Side-chain changes in a nanobody designed against RsfS

The target was the ribosomal silencing factor RsfS from Gammaproteobacteria: MNAQPVLDAEALRDLAVSVLDDAKGEDIQVIDLRDRSSFADFMIVASGNSTRQVKAMADRLVQRAKAAGVQPLGVEGEREAEWVLVDLVDVVVHLMLPQTRAFYNIEKLWSAPPASQSAQI

The starting nanobody, numbered sequentially rather than by an antibody scheme, was: ELQLVESGGGLVQAGGSLTVSCAASGFTFSSTILHWSRQAPGKERELVATINIYGNTIYADTVKGRFTISRDNAKNTLYLQMNSLKPEDTAMYYCARPKRPFSIDLYWGQGTQVTVSG

Here is the predicted structure of the unmutated complex.
């Protein structure tokens, strides 16, 4: 009914992965949040090898999301670009230097079974 | 109104233990990821520990095995149990939550001072 196209969460996830892959993002991980959060359907974590690449990945993602009719809810960390969040509402994307990603370990925070204290092995 | 109020700081000897707590109000505590951060004099704030809504935790390497973050959703209270304290753990300790879900920008409490002597 609404004439404005709207990507569903799965299509937005796939767009984001494609954009990050084209930008040579590394270790792209997708975490399904649909049984874990009411605030987003998917989390994507990817690495860039420099702050310049991380910023470029974020800029491309924002541009491509807007072109597809998705206005980001927010972009955080762009200035330093060691860790950039691109919040696309249904999909949240974390772009990080590899060492920053290893330090914060956020994909394990969201992908682990409930109530398991750091039991990843 | 959102409030994060830390307490339980104090002076403790090296090797000792201390628990700090954070009383939270003004938001749905049980559906919010929570952090402890610290700031030593002349240094930038650093993340110490994080706990998500399912109880999964992450620790900075400098505190692993010594500190335990926990939450009590019935009391809207976040805890940090600190054992085997070292002088380098001396800092103002802050409770924090994301400004929005998944945000890396944080709302912060006032902090509670922990001083480790010896």
């Amino acid at each position: 009914m609404n004439a404005q196209p709207v990507l569903d969460a799965e299509a937005l996830r796939d767009l984001a992965v494609s954009v990050l892959d084209d930008a040579k993002g590394e270790d792209i991980q997708v975490i399904d949040l649909r049984d874990r959060s009411s605030f987003a359907d998917f989390m994507i974590v990817a690495s860039g090898n420099s702050t310049r690449q991380v910023k470029a990945m974020a800029d491309r993602l924002v541009q491509r999301a807007k072109a597809a009719g998705v206005q980001p809810l927010g972009v955080e960390g762009e200035r330093e670009a060691e860790w950039v969040l691109v919040d696309l509402v249904d999909v949240v994307v974390h772009l990080m230097l590899p060492q920053t990603r290893a330090f914060y370990n956020i994909e394990k925070l969201w992908s682990a079974p409930p109530a398991s204290q750091s039991a990843q092995i | 109104e959102l409030q994060l109020v830390e307490s339980g700081g104090g002076l403790v000897q090296a090797g000792g233990s201390l628990t700090v707590s954070c009383a939270a109000s003004g938001f749905t505590f049980s559906s919010t990821i929570l952090h402890w951060s610290r700031q030593a004099p002349g240094k930038e704030r650093e993340l110490v520990a994080t706990i998500n809504i399912y109880g999964n935790t992450i620790y900075a390497d400098t505190v692993k095995g010594r500190f335990t973050i926990s939450r009590d959703n019935a009391k809207n209270t976040l805890y940090l149990q600190m054992n085997s304290l070292k002088p380098e753990d001396t800092a103002m300790y802050y409770c924090a939550r994301p400004k929005r879900p998944f945000s890396i920008d944080l709302y912060w409490g006032q902090g509670t001072q922990v001083t480790v002597s010896g």

All structures and outcomes here were computed rather than measured, and real binding may differ.

With D105S in the binder's CDR3, the complex was predicted to be less stable, so the starting design remained the baseline. Asp105 had rested against target Glu76, despite their like charges, and hydrogen-bonded to it through its backbone. Serine kept the bond and removed the repulsion but lost the packing, which may have mattered more.

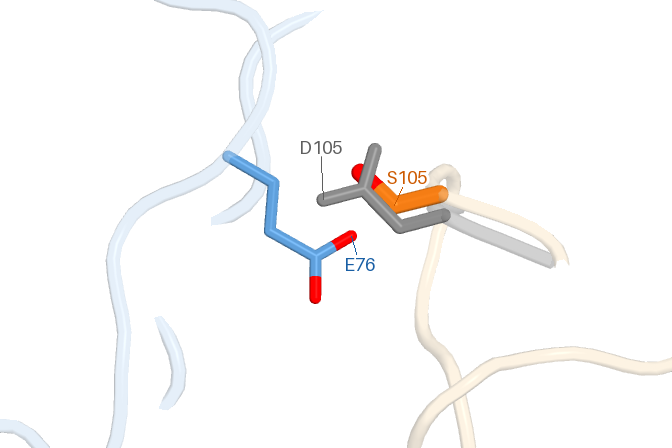
D105S beside target Glu76, with the old side chain gray, the new one orange and the target blue. Only one of the repeated predictions is pictured each time, with dashes for its possible hydrogen bonds; some don't hold up in repeat predictions, and the text doesn't count them.

S31D/N52S/I58V was a predicted gain for binding and became the baseline. In CDR1, Asp31 lost serine's faint contact with target Phe39. In CDR2, Ser52 stayed against target Leu109 without asparagine's hydrogen bond to its backbone, while Val58 kept target Asn105 and Leu109 and traded Tyr104 for Lys108. Smaller side chains may have let CDR2 settle against this helix, but no single change could be credited.

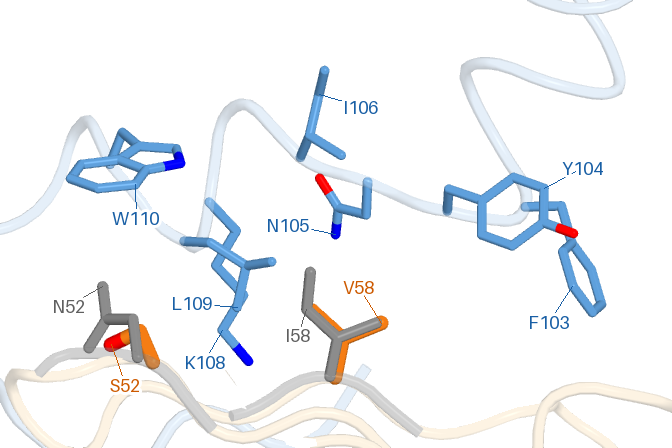
I58V and N52S with target Tyr104, Asn105, Lys108 and Leu109.

For T32Y/D105L, predicted binding went up, and both changes were carried forward. Tyr32 in CDR1, like the threonine before it, made no lasting contact. Leu105 kept both the backbone hydrogen bond and the packing with target Glu76 while shedding the like charge, a plausible benefit. Elsewhere, binder Asp31 came to rest on target Phe39, binder Ile53 met target Trp110, and binder Asn56 hydrogen-bonded to target Ser111, so the gain may have had several sources.

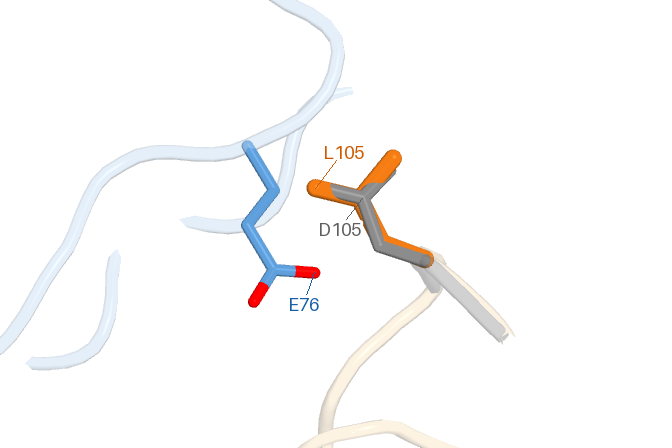
D105L beside target Glu76.

The modelled grip of the I53T variant tightened, making it the baseline. Threonine at this CDR2 position only grazed target Arg36 and Trp110, whereas isoleucine had leaned on Trp110. Its neighbour Tyr54, however, exchanged a hydrogen bond to the backbone of target Arg36 for bonds to the backbones of Trp110 and Ser111. That rearrangement probably helped, although binder Ser52 lost a bond it had by then formed to the target's Leu109 backbone.

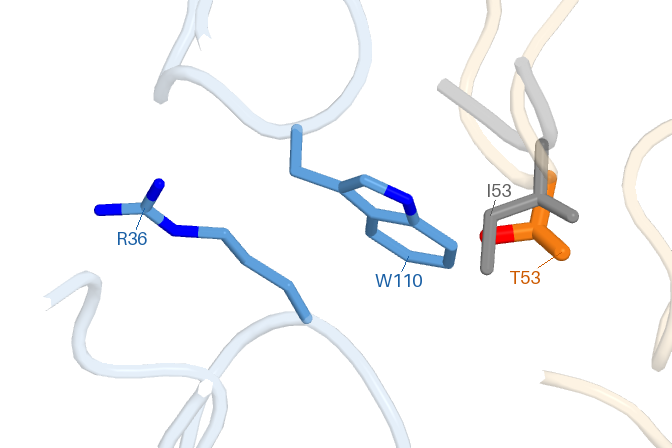
I53T with target Arg36 and Trp110.

With L105N, predicted binding held about level, and the baseline kept leucine. Asparagine made the same backbone hydrogen bond and packing with target Glu76, suggesting that a neutral side chain of this size served whether polar or hydrophobic.

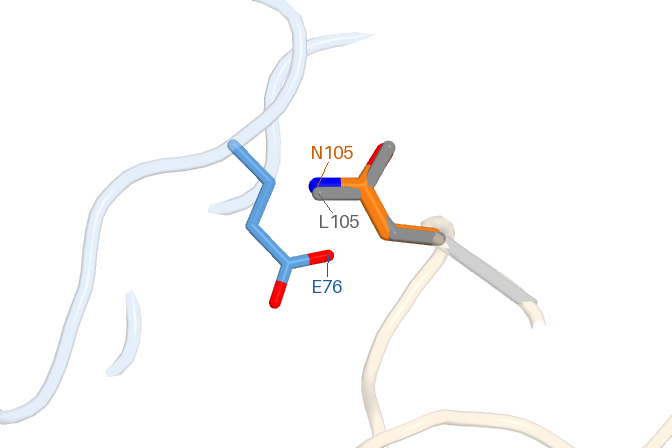
L105N beside target Glu76.

N56H/V58W was predicted to weaken binding greatly. Asn56 in CDR2 had hydrogen-bonded to the target backbone at Lys108, Leu109 and Ser111, whereas histidine bonded farther along, at Ser111 and Ala112. The bulky Trp58 left valine's site for target Phe103 and Tyr104, and binder Tyr54 swapped its bonds to target Trp110 and Ser111 for the earlier one to Arg36. Together, the larger side chains seemed to pull CDR2 out of register.

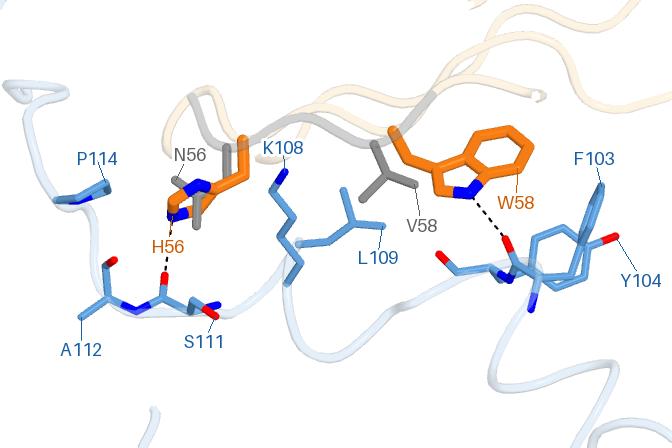
N56H and V58W with target Phe103, Tyr104, Lys108, Leu109, Ser111 and Ala112.

Given Y54D/V58P/L105F, the complex was expected to be far less stable. Asp54 formed a salt bridge with target Arg36 but gave up tyrosine's contacts with Trp110, Ser111 and Pro113. Pro58 retained only target Leu109, Phe105 lost the backbone bond to target Glu76, and binder Asn56 lost part of its hydrogen-bond network. The new charge pair apparently could not offset such widespread losses.

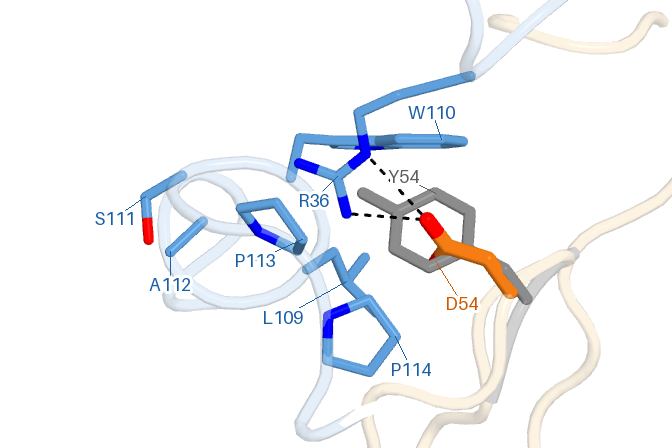
Y54D with target Arg36, Trp110, Ser111, Pro113 and Pro114.

P101L in CDR3 was a computed loss for binding. Leucine lay against target Phe39 just as proline had, although binder Ile33 lost touch with target Leu109. The local contacts explained little; proline's rigid ring may have helped shape the loop.

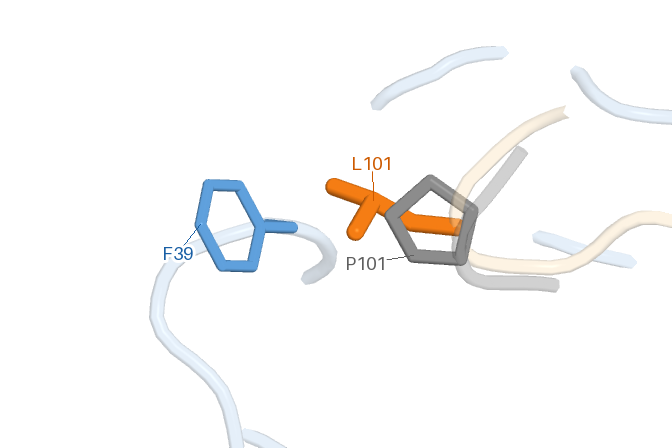
P101L beside target Phe39.

For S52Y/R100N/P101M, predicted binding was sharply down. The binder could not be placed reliably, so there were no new contacts to read. In the baseline, Ser52 had touched target Leu109, Pro101 had touched target Phe39, and Arg100 in CDR3 had formed salt bridges with target Glu76 and Asp87. Removing that positive charge was one plausible cause.

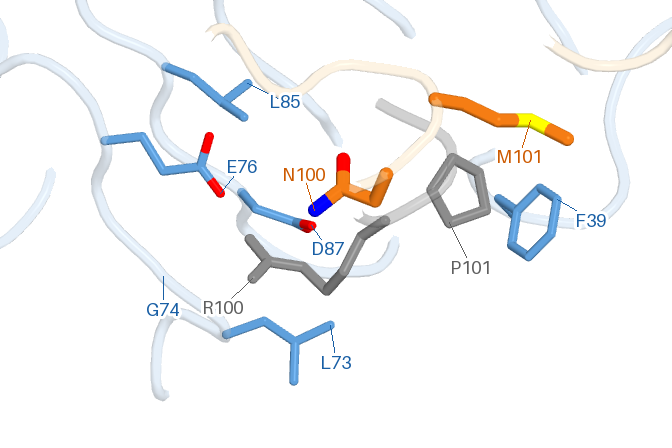
R100N and P101M with target Phe39, Leu73, Glu76 and Asp87.

The modelled grip of the R100E/P101R/F102D variant loosened severely. Glu100 put a negative charge where arginine had paired with target acids, and it found no stable partner. Phe102 in CDR3 had filled a hydrophobic pocket of target Leu33, Phe39, Ala40, Met43, Val92 and Trp110; aspartate kept only part of that contact and would be costly to bury. New hydrogen bonds, from Arg101 to target Ser38 and from Asp102 to target His94, evidently did not compensate.

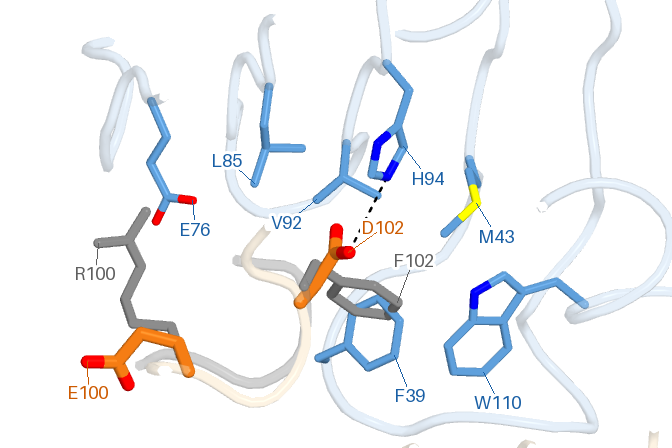
F102D and R100E with target Phe39, Glu76, Leu85, Val92 and His94.

With N56M/F102Y, computed binding worsened markedly. Met56 touched target Pro113 but made none of asparagine's hydrogen bonds, and binder Tyr54 came away from target Trp110. Tyr102 hydrogen-bonded to target Asp87 and lost Leu33, Ala40, Met43 and Trp110, as though its hydroxyl had drawn the ring toward a polar partner. Either change could have done the damage.

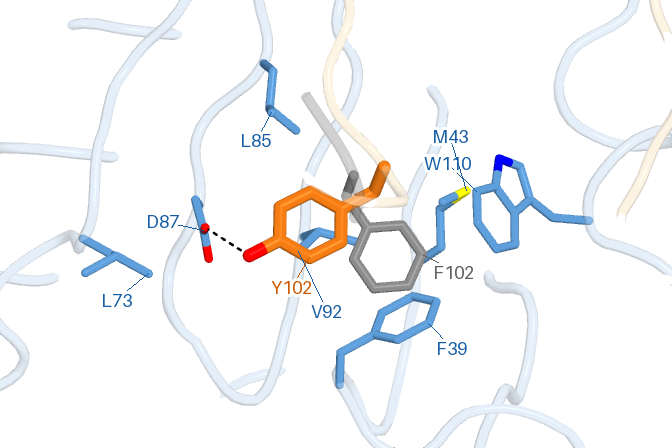
F102Y with target Phe39, Met43, Asp87, Val92 and Trp110.

Y54F/S103N was predicted to weaken binding substantially. Phe54 preserved the packing with target Arg36, Trp110 and Pro113 but, lacking the hydroxyl, made no hydrogen bonds to the target backbone. Asn103 in CDR3 kept serine's bond to target Glu76 and added packing, yet binder Arg100 lost its salt bridge to that glutamate. Both changes looked conservative, but the polar contacts lost in the two loops probably outweighed the added ones.

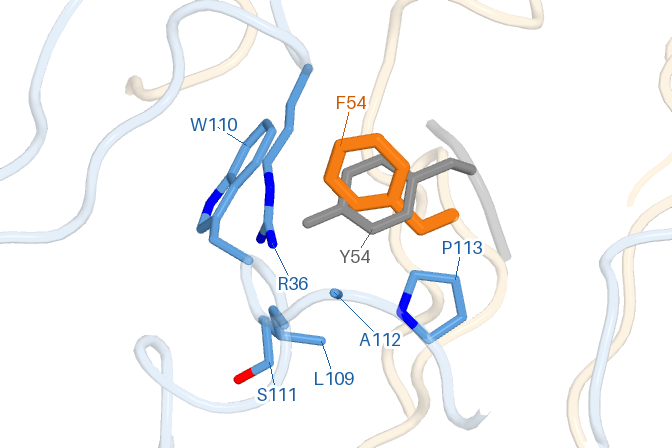
Y54F with target Arg36, Trp110, Ser111 and Pro113.

Once the binder acquired Y54R/G55D, the complex was predicted to be less stable. Arg54 stayed against target Arg36 and bonded to the backbone of target Asp35, abandoning Trp110, Ser111 and Pro113. Asp55 made no persistent contact where glycine had brushed target Ile121. The loss of tyrosine's contacts was a likely contributor, though it was not tested alone.

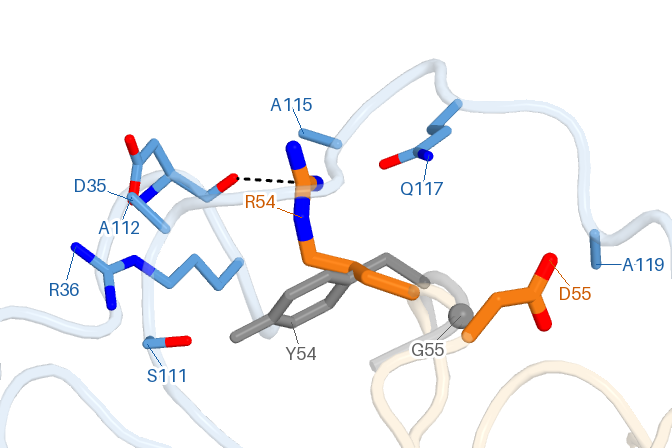
Y54R and G55D with target Asp35, Arg36 and Ser111.

V58Y/L105K was a large predicted loss for binding. Like tryptophan earlier, Tyr58 bonded to the backbone of target Phe103 and left Asn105, Lys108 and Leu109, and binder Tyr54 again slipped from target Trp110 and Ser111. The repetition suggested that a large aromatic here disturbed CDR2. Meanwhile, Lys105 kept the backbone bond to target Glu76 but lost the packing and formed no salt bridge, despite its complementary charge.

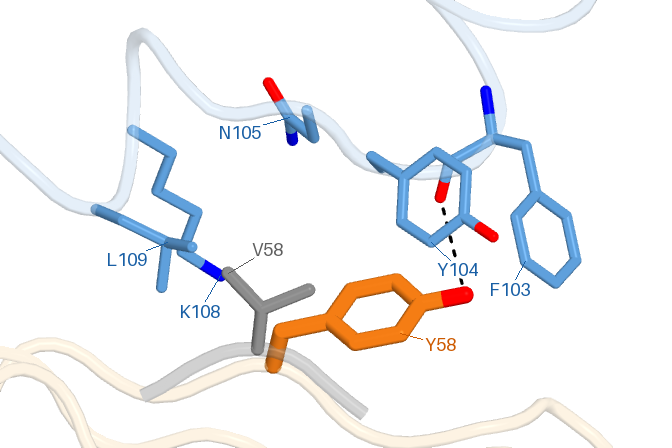
V58Y with target Phe103, Asn105, Lys108 and Leu109.

For S52D/R100N/P101M, computed binding fell steeply. Asp52 still touched target Leu109, and Met101 reached target Phe39 and Trp110, but Asn100 scarcely met target Glu76, and arginine's salt bridges were gone. The binder shifted position, with its Tyr54 losing target Trp110. This fitted an anchoring role for binder Arg100, although Pro101, whose replacement alone had been unfavorable, was also missing.

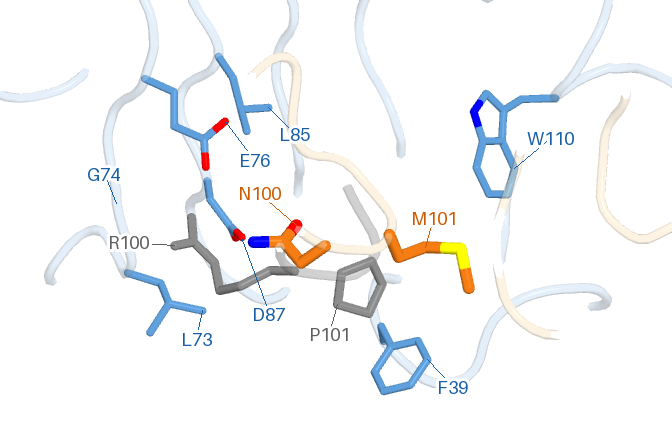
R100N and P101M with target Phe39, Glu76, Asp87 and Trp110.

The predicted grip of the Y54R/F102Q variant loosened considerably. Arg54 lay against target Arg36 and Pro113 without tyrosine's hydrogen bonds. Gln102 bonded to target Asp87 and retained only Phe39 from the hydrophobic pocket. Once more, a polar group at binder position 102 had found a partner while much of the nonpolar packing disappeared.

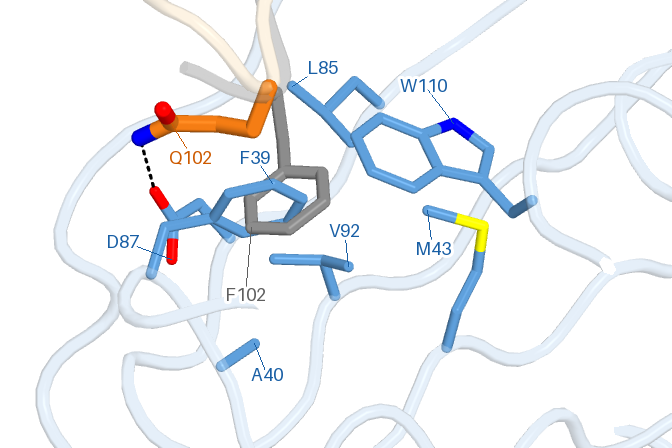
F102Q with target Phe39, Met43, Asp87, Val92 and Trp110.

With I33K/L105Y, modelled binding became much worse. Ile33 in CDR1 had sat against target Leu109 and Trp110, a nonpolar surface that the charged lysine only skimmed. Tyr105 stayed against target Glu76 and bonded to the backbone of target Gly77 but, like phenylalanine earlier, lost its own backbone bond to Glu76. Both losses may have contributed.

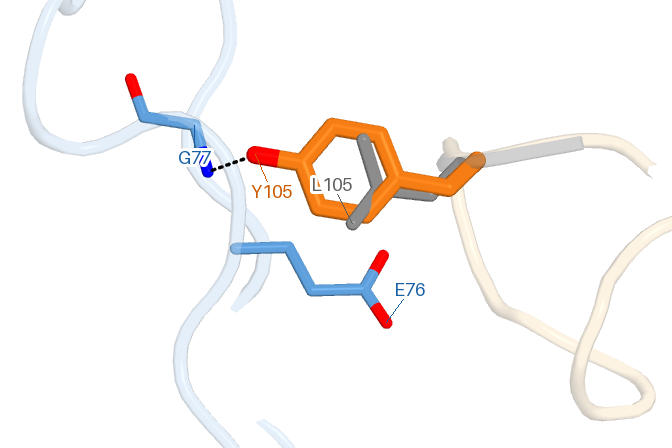
L105Y with target Glu76 and Gly77.

The best design overall carried S31D/T32Y/N52S/I53T/I58V/D105L. It was predicted to bind far better than the starting nanobody, with a confidently modelled interface, and its sequence was: ELQLVESGGGLVQAGGSLTVSCAASGFTFSDYILHWSRQAPGKERELVATISTYGNTVYADTVKGRFTISRDNAKNTLYLQMNSLKPEDTAMYYCARPKRPFSILLYWGQGTQVTVSG

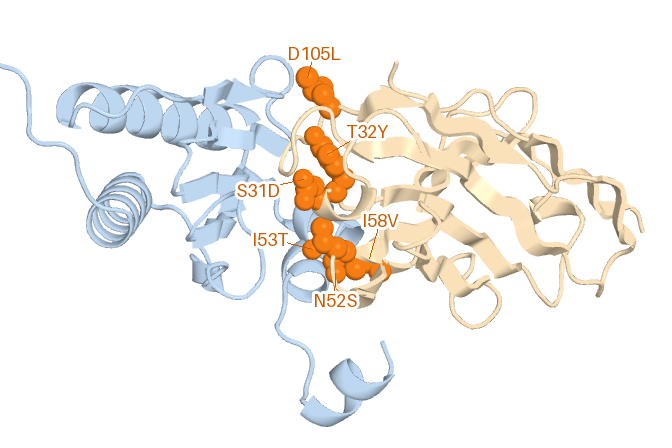
The whole final complex, with the target pale blue, the binder pale orange and the side chains that differ from the start as orange spheres.

In the binder's CDR3, the predictions favored phenylalanine at 102 for the hydrophobic pocket around target Phe39, proline at 101 beside it, and a positive arginine at 100 for target Glu76 and Asp87. Binder Ser103 and the backbones of 104 and 105 also hydrogen-bonded to that glutamate. Position 105 did best with a neutral, medium-sized side chain, leucine or asparagine, that preserved both bond and packing.

Along the target's stretch from Phe103 to Pro113, they favored nonpolar packing from binder Ile33 and framework Leu47, compact side chains at 50, 52, 53 and 58, and Tyr54 and Asn56 to hydrogen-bond to the target backbone. They argued against serine at 105 and leucine at 101, each tested alone. On the less direct evidence of combined changes, they also disfavored polar groups at 102, a charge at 33, aromatics at 58 or 105, and replacing Tyr54, Asn56 or Arg100, even when the replacement found a new contact of its own.